The target was a PA2169 family four-helix-bundle protein from Bacteroidota.

Target sequence: MKANNEKLIAVLNDLIRINYDRIEGYEKAVEEIRDFSEAEIKSIFIKMADDSRKHRTELTQAVVQLGGEPATDTTTAGDIYRVWMDVKTTFAGNDVLASLQLCEYGEDKALEAYKTALATDVTWPTDIRAMIEKERASLKSSHDRIKRYRDEYASAEKSSH

Starting minibinder: MMTPKERTFRALARADIKQYKRRGKSLEEAIRIRRELVRERHPDLALPREVEERIIRRVWEEV

A model of the two together, with the target as the first chain:
Amino acid sequence: MKANNEKLIAVLNDLIRINYDRIEGYEKAVEEIRDFSEAEIKSIFIKMADDSRKHRTELTQAVVQLGGEPATDTTTAGDIYRVWMDVKTTFAGNDVLASLQLCEYGEDKALEAYKTALATDVTWPTDIRAMIEKERASLKSSHDRIKRYRDEYASAEKSSH
Amino acid sequence: MMTPKERTFRALARADIKQYKRRGKSLEEAIRIRRELVRERHPDLALPREVEERIIRRVWEEV
């Protein structure tokens, strides 16, 4: 029981850090959007950060319910954190398509983290597992939206050729 | 002893206050933003004003 809950708390904290990375990445990307012609992507990024704030709240509540100490920081040295820092750099360089490709890659890494979490050999409380599955579904929707926007952006650039 | 609701509030505040400090926000801005965000997004986590402000001020000094 206690060893299972310690593993479960560790898994939930990993997901908290992943969501914090995502929050930082999208919010920093929003800060770099200086061109009003990119208002739609700004709105998308705000929505994505907002979704992860909801996930972080839910995960934090779950850790507290299990008697654990919630994580309050990013992964700091994780692959996902590095990807989000590169998004800022590519936006600062006005390479929107490269930035969107990095966002999609970051989304893929977040989905992989959720898949790894759900595969962990623990006894899952039903409500916590359901919560994580719902968050994973939200991340899939976000990934698909970023991919669509990237493809539409690439098509629009071609047409203006 | 902090309640589970207070512990949840504190953890979320700590995460965001680290971010606010990096972005140059003031303590008064942090109090306003945290209280508004909780009411907008997580009203079930709202605490009395005095309790929220006490937690935020303490976290501000710690991070």

Every structure and binding outcome below was computed, and none was measured.

## Candidate 1: Arg14Phe, Asp16Thr, Lys18Ile, Arg41Ala

On the binder's first helix, Arg14 rested against target Thr72, Lys18 hydrogen-bonded to it, and Asp16 formed salt bridges with target Arg53 and Arg56. Arg41, on the second helix, paired with target Asp50. With these mutations installed, the binder was predicted to be far inferior to the start, which remained the current lead. No reliable bound arrangement emerged, plausibly because so much polar pairing went at once.

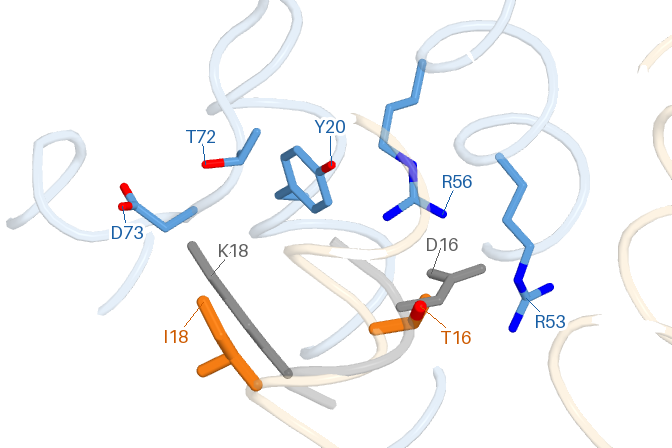
Lys18Ile and Asp16Thr near target Tyr20, Arg53, Arg56, Thr72 and Asp73, with old side chains gray, new ones orange and target residues blue. In every panel, a dashed line is a polar contact in that particular model; the description keeps to bonds found in a majority of the models.

## Candidate 2: Arg14Lys

Binder Arg14 lay against target Thr72. This conservative mutation strengthened predicted binding and was carried forward. Lys14 kept the same contact, while binder Arg7 gained a salt bridge to target Glu69. The smaller cation may have let the helix settle differently, though the local contact does not explain the gain.

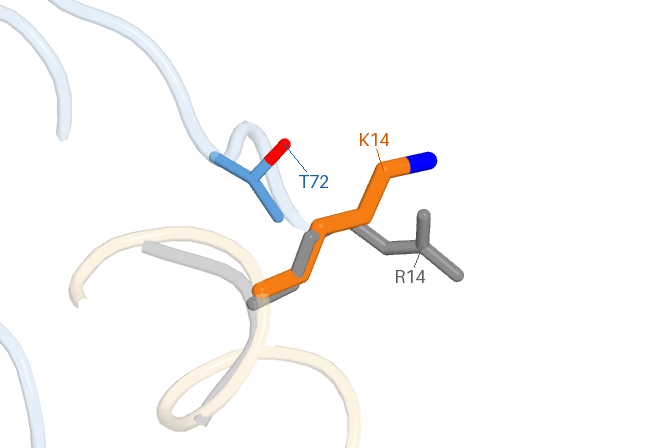
Arg14Lys beside target Thr72.

## Candidate 3: Ala11Leu, Asp16Asn, Arg23Lys, Arg41Gln

Binder Ala11 sat against target Pro70. Asp16 paired with target Arg53 and Arg56, Arg23 with target Glu27 and Glu31, and Arg41 with target Asp50. Following these mutations, the binder was expected to bind far less tightly than the current lead. It could not be placed with confidence. Lost charges or crowding by Leu11 could each be responsible.

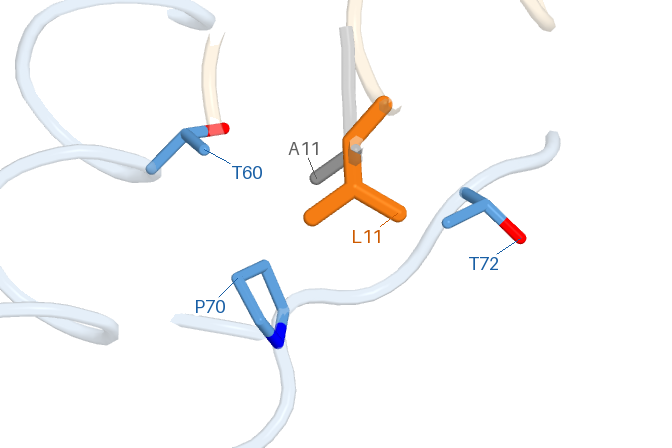
Ala11Leu near target Thr60, Pro70 and Thr72.

## Candidate 4: Asp16Thr, Lys18Ser, Arg41His, Leu45Gln

Binder Asp16 and Arg41 held the salt bridges just described, Lys18 hydrogen-bonded to target Thr72, and loop residue Leu45 grazed target Thr57 and Gln61. The set seemed to diminish predicted affinity greatly, again leaving no dependable complex. Like candidates 1 and 3, it replaced both Asp16 and Arg41, casting suspicion on those changes without separating them.

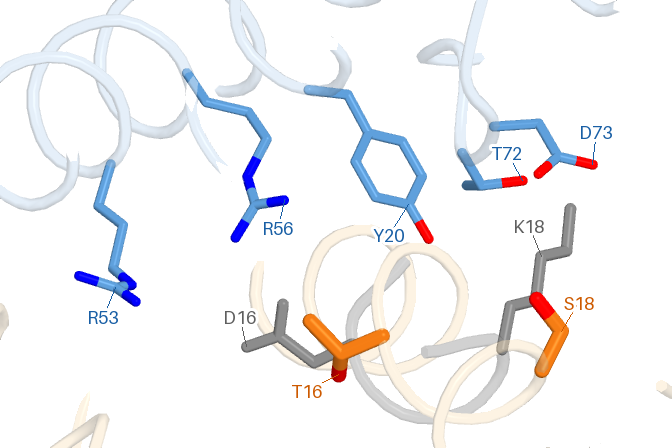
Asp16Thr and Lys18Ser near target Arg53, Arg56, Thr72 and Asp73.

## Candidate 5: Arg7Gln

Binder Arg7, early in the first helix, touched target Val64, hydrogen-bonded to the target Gly68 backbone and paired with target Glu69. The prediction for Arg7Gln: likely on par with the current lead, which stayed. Gln7 kept only the Val64 contact. Binder Arg10 also lost its bridge to Glu69, while Arg23 gained one to target Glu24, so pairing with Glu69 looked dispensable.

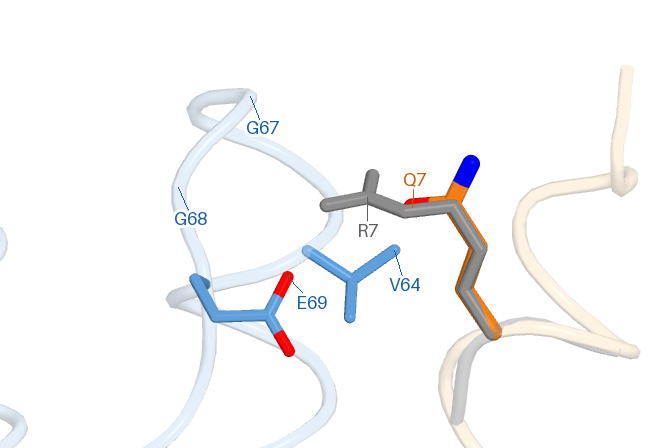
Arg7Gln near target Val64, Gly68 and Glu69.

## Candidate 6: Leu12Val, Ala15Gly, Lys18Arg, Gln19Arg

Along the binder's first helix, Leu12 lay against target Arg56, Thr57 and Thr60. Ala15 touched target Tyr20 and Thr72, with a backbone hydrogen bond to the tyrosine. Lys18 hydrogen-bonded to target Thr72, and Gln19 to target Glu24 and Glu27. With all four installed, the binder was predicted to be superior, and it became the current lead.

Val12 kept the leucine's partners, while Gly15 made little contact. Arg18 bonded to target Thr72, including its backbone, and paired with target Asp73. Arg19 met target Ile23 and bridged to Glu27, though it sat near the target's positive Arg53 and Arg56. Better pairing with acidic residues may have outweighed that repulsion and the loss of binder Asp16's bridge to Arg53, but no single mutation can be credited.

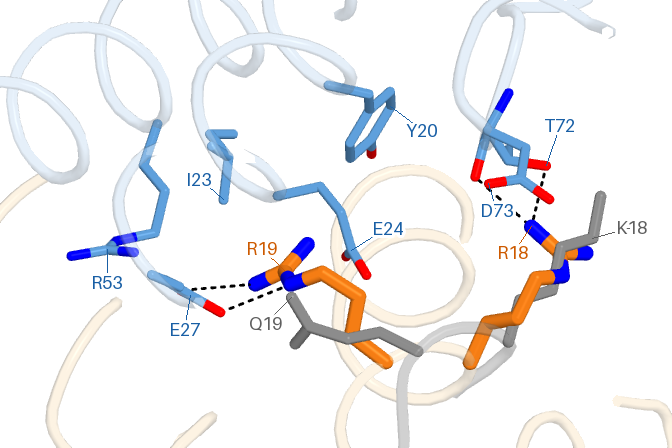
Gln19Arg and Lys18Arg near target Ile23, Glu27, Arg53, Thr72 and Asp73.

## Candidate 7: Thr8Val

Binder Thr8, in the first helix, rested on target Gln61. Thr8Val seemed to leave predicted affinity intact and was not kept. Valine reached target Val64 as well, and binder Leu45 settled against Gln61. Threonine and valine have similar shapes, which probably mattered more here than the hydroxyl.

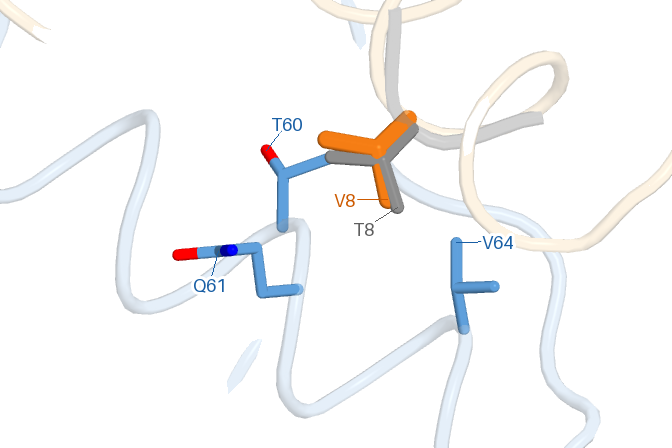
Thr8Val near target Thr60, Gln61 and Val64.

## Candidate 8: Val12Ile, Lys14Gly, Arg18Lys, Leu45Val

Binder Val12 touched target Arg56, Thr57 and Thr60, and Lys14 touched target Thr72. Arg18 held target Thr72 and Asp73, while Leu45 hardly reached the target. The modelled verdict: likely a poorer binder than the current lead. Val45 gained contact with Thr57, but Ile12 lost Thr60, Gly14 had no stable partner, and Lys18 lacked the Asp73 salt bridge. Glycine beside binder Gly15 may also have loosened the helix.

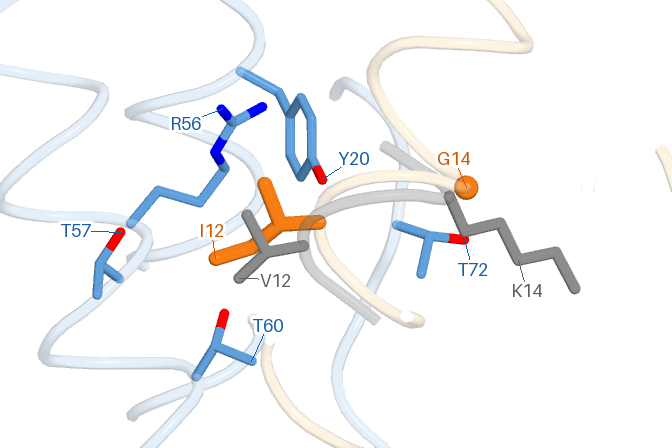
Val12Ile and Lys14Gly near target Arg56, Thr57, Thr60 and Thr72.

## Candidate 9: Asp44Glu

Binder loop residue Asp44 only brushed target Gln61. With Asp44Glu installed, the binder was predicted to be equivalent, so the current lead stayed. Glutamate was just as peripheral, and its extra length apparently found nothing useful.

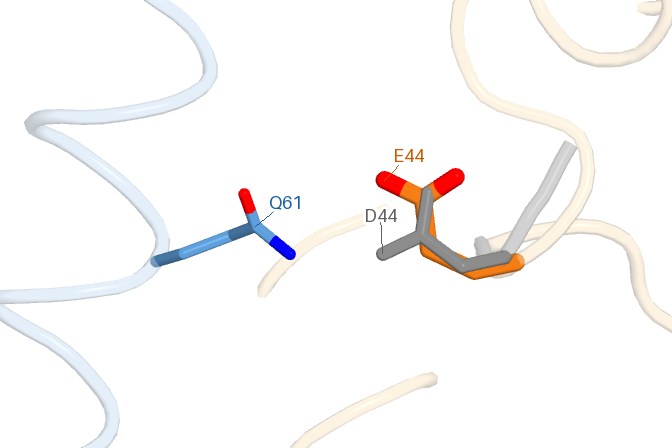
Asp44Glu beside target Gln61.

## Candidate 10: Ala11Ser, Arg18Thr, Arg19Asn, Arg23Asn

Binder Ala11 touched target Pro70. Arg18 paired with target Asp73, Arg19 with target Glu27, and Arg23 with target Glu24, Glu27 and Glu31. These neutral replacements sharply weakened predicted binding. Ser11 kept Pro70, but Thr18 and Asn23 had no lasting contacts and Asn19 scarcely reached Glu27. Binder Arg22 lost its bridge to Glu24 too. Stripping the cations that faced this acidic surface was the likely cause.

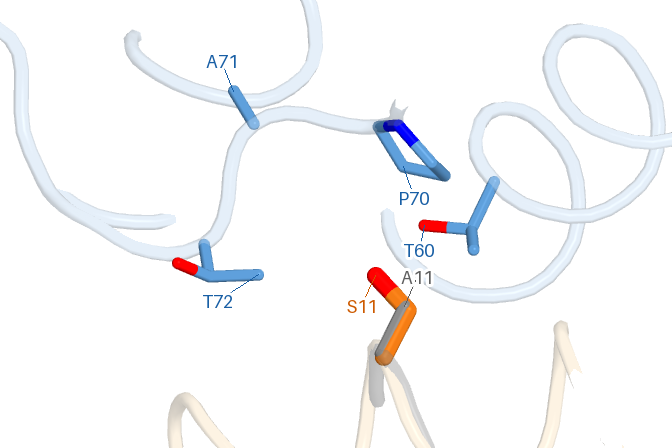
Ala11Ser near target Thr60, Pro70, Ala71 and Thr72.

## Candidate 11: Arg7Met, Val12Ser

Binder Arg7 leaned on target Val64, and Val12 on target Arg56, Thr57 and Thr60. Following both mutations, the binder was expected to bind about as tightly as the current lead, and neither was adopted. Met7 kept Val64, while Ser12 held only Arg56, adding a backbone hydrogen bond. That bond and a new bridge from binder Arg22 to target Asp73 may have offset the lost packing.

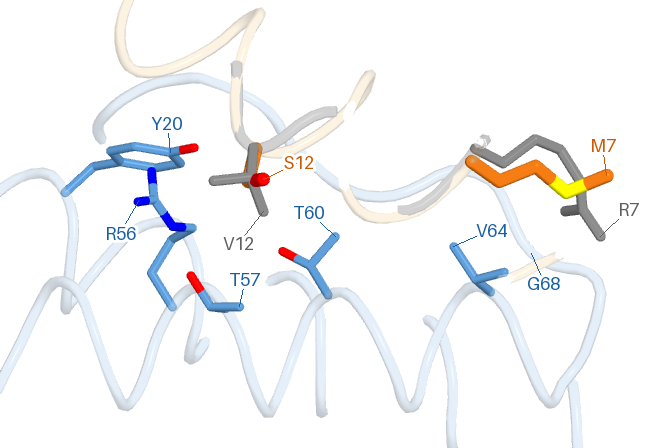
Val12Ser and Arg7Met near target Arg56, Thr57, Thr60 and Val64.

## Candidate 12: Arg41Leu, Leu45Ile

Binder Arg41 formed a salt bridge with target Asp50, and Leu45 skimmed target Thr57 and Gln61. The pair seemed to enhance predicted affinity, and both were carried forward.

Leu41 nestled against target Asp50, Arg53 and Lys54, while Ile45 stayed marginal. Binder Leu37 also met Arg53, and Asp44 hydrogen-bonded to target Gln61. Arginine and lysine have long hydrocarbon stems, so leucine could plausibly cover this patch without bringing another positive charge to it. That points to position 41, although the two mutations were not tested separately.

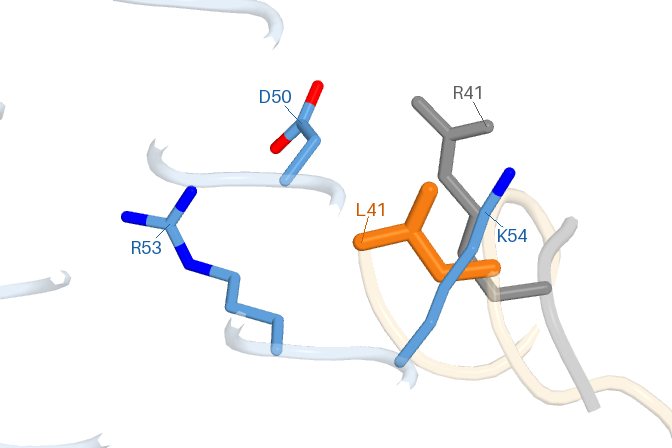
Arg41Leu near target Asp50, Arg53 and Lys54.

## Candidate 13: Arg18Lys

Binder Arg18 hydrogen-bonded to the side chain and backbone of target Thr72 and paired with target Asp73. The prediction for Arg18Lys: likely level with the current lead, which was retained. Lysine kept the side-chain bond and touched Asp73, while binder Arg22 took over the salt bridge, perhaps compensating.

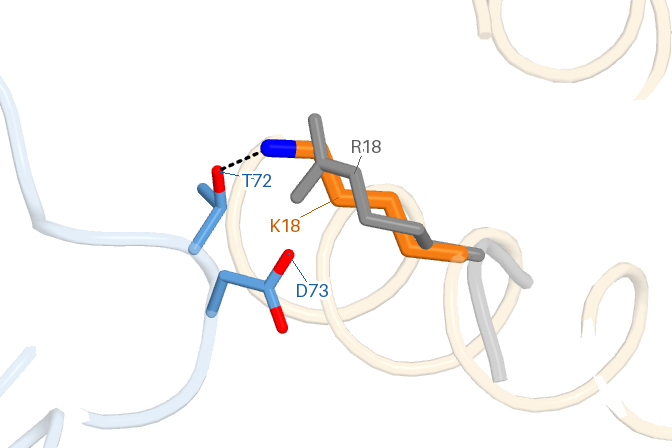
Arg18Lys beside target Thr72 and Asp73.

## Candidate 14: Thr8Met, Val12Leu, Arg18Lys, Leu41Arg

Binder Thr8 touched target Thr60 and Gln61, and Val12 touched target Arg56, Thr57 and Thr60. Arg18 held target Thr72 and Asp73, and Leu41 covered target Asp50, Arg53 and Lys54. With these mutations installed, the binder was predicted to be far inferior. Met8, Leu12 and Lys18 all kept those partners, but Arg41 merely paired with Asp50, and binder Leu37 and His42 came away from Arg53 and Lys54, respectively. Losing that packing probably contributed.

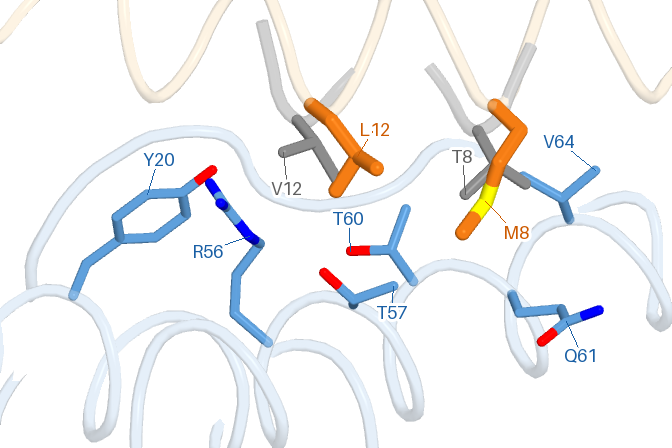
Val12Leu and Thr8Met near target Arg56, Thr57, Thr60 and Gln61.

## Candidate 15: Arg22Leu, Arg34Ala

Binder Arg22 paired with target Glu24, while Arg34, on the second helix, sat near the like-charged target Arg56. Removing both charges left predicted binding about as it was, and the current lead stayed. Neither new residue made steady contact, but binder Arg19 and Arg23 picked up Glu24, and Asp16 regained target Arg53. Neighboring arginines apparently covered for one another.

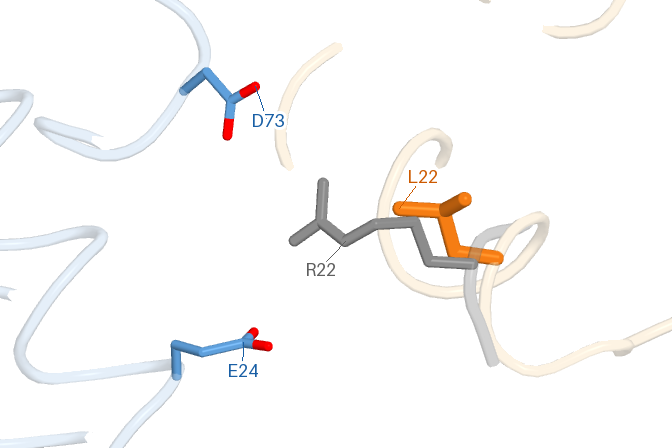
Arg22Leu near target Glu24 and Asp73.

## Candidate 16: Gly15Ala, Arg18Lys, Leu41Arg, His42Gln

Binder Gly15 grazed target Tyr20 and Thr72, while Arg18 and Leu41 sat as before. Loop residue His42 lay against target Arg53, Lys54 and Thr57, hydrogen-bonding to the last. Following these mutations, the binder was expected to bind far less tightly.

Ala15 regained its original contacts, and Lys18 still engaged target Thr72 and Asp73. Arg41 reached only target Asp50, and Gln42 hydrogen-bonded to Thr57 and the Arg53 backbone without the histidine's packing. Polar links seemed a poor substitute for covering this patch.

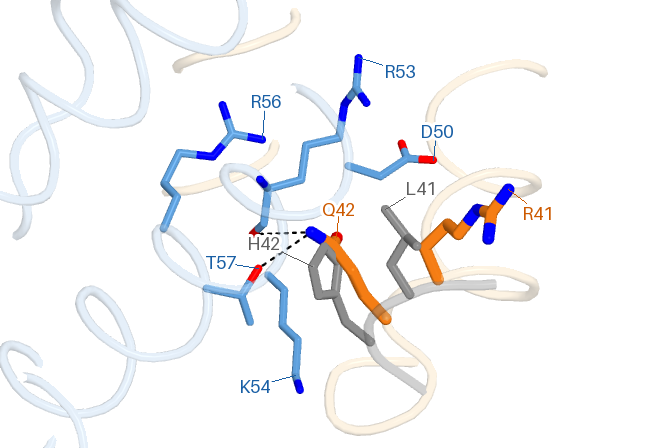
His42Gln and Leu41Arg near target Asp50, Arg53, Lys54 and Thr57.

## Candidate 17: Val12Leu, Gly15Ala, Arg18Lys, Leu41Ala

Binder Val12 and Leu41 lay along the target helix from Asp50 to Thr60, Gly15 made little contact, and Arg18 held target Thr72 and Asp73. The set seemed to diminish predicted affinity greatly. Leu12 kept its partners and Ala15 bonded to target Tyr20, but Lys18 lost Asp73 and Ala41 touched nothing consistently. Alanine adds no charge, so the leucine's packing may have mattered in itself, although the three reversions could share the blame.

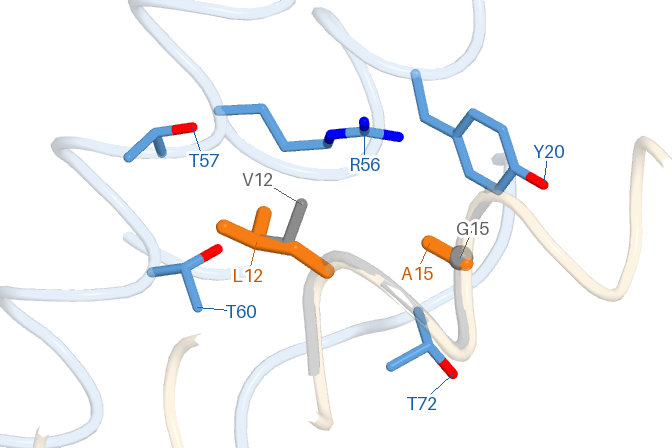
Val12Leu and Gly15Ala near target Tyr20, Arg56, Thr57, Thr60 and Thr72.

## Candidate 18: Arg18Gln

Binder Arg18 hydrogen-bonded to target Thr72 and bridged to target Asp73. The computed result for Arg18Gln: likely on par with the current lead, so arginine stayed. Glutamine kept only the bond to the Thr72 backbone, suggesting that a long hydrogen-bond donor sufficed here without a charge.

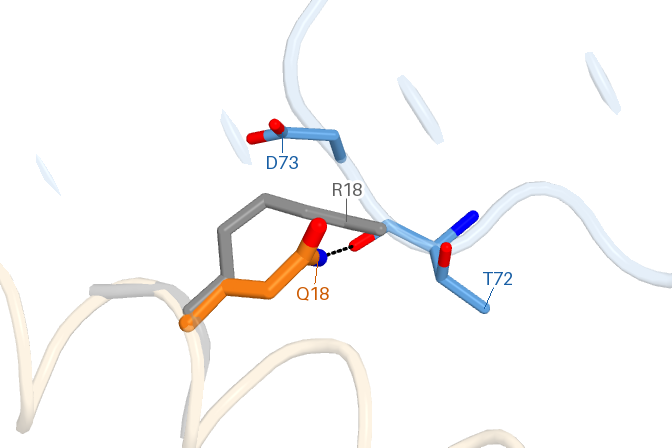
Arg18Gln beside target Thr72 and Asp73.

## Candidate 19: Thr8Asn, Asp16Glu, Arg23His, His42Gln

Binder Thr8 touched target Thr60 and Gln61, and His42 touched target Arg53, Lys54 and Thr57. Asp16 paired with target Arg56, and Arg23 with target Glu27 and Glu31. With these mutations installed, the binder was predicted to be inferior.

Asn8 shifted to target Gln61 and Val64, and Glu16 kept its bridge. His23 traded its salt bridges for a hydrogen bond to target Glu24 and contact with target Lys28. Gln42 lost Arg53 and the hydrogen bond to Thr57. The losses at positions 23 and 42 offered the likeliest explanation.

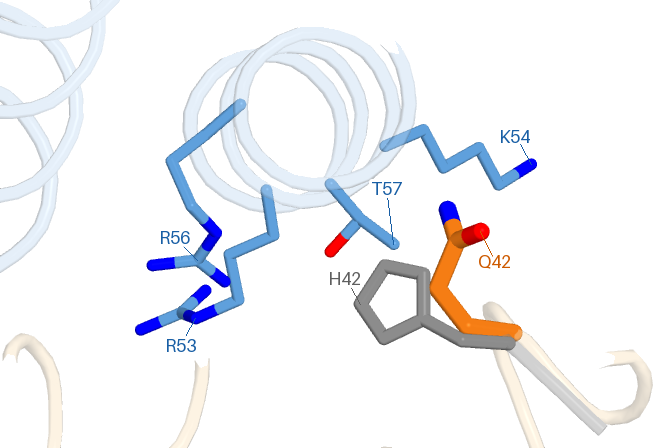
His42Gln near target Arg53, Lys54, Arg56 and Thr57.

## The final design and what the target favored

Candidate 12 was the best overall, combining Leu12Val, Arg14Lys, Ala15Gly, Lys18Arg, Gln19Arg, Arg41Leu and Leu45Ile. It was predicted to bind far better than the start, with a confidently modelled interface.

Final sequence: MMTPKERTFRAVAKGDIRRYKRRGKSLEEAIRIRRELVRELHPDIALPREVEERIIRRVWEEV

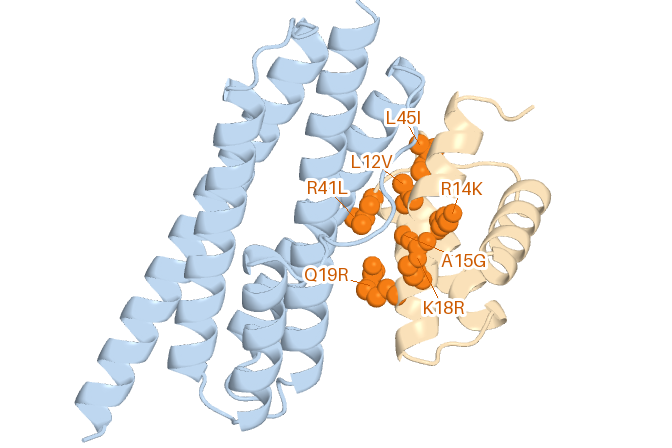
The final complex, with the target pale blue, the binder pale orange and side chains that differ from the start as orange spheres.

The predictions favored a first helix whose charges complemented the target: arginines at binder positions 19 and 23 facing target Glu27 and Glu31, and an acid at 16 facing target Arg56. Against target Thr72, they preferred lysine to arginine at 14 and accepted arginine, lysine or glutamine at 18. The best design also had small residues at 11, 12 and 15, though their individual contributions were unresolved. Further along the binder, the predictions favored Leu41 and His42 covering target Arg53 and Lys54 over a salt bridge to target Asp50. Binder positions 7, 8, 22, 34 and 44 each tolerated a substitution.

The changes to avoid, all inferred from combined mutations, were neutralizing binder Asp16, removing the arginines at 18, 19 and 23 together, placing glycine at 14 beside Gly15, and giving up the packing at 41 and 42.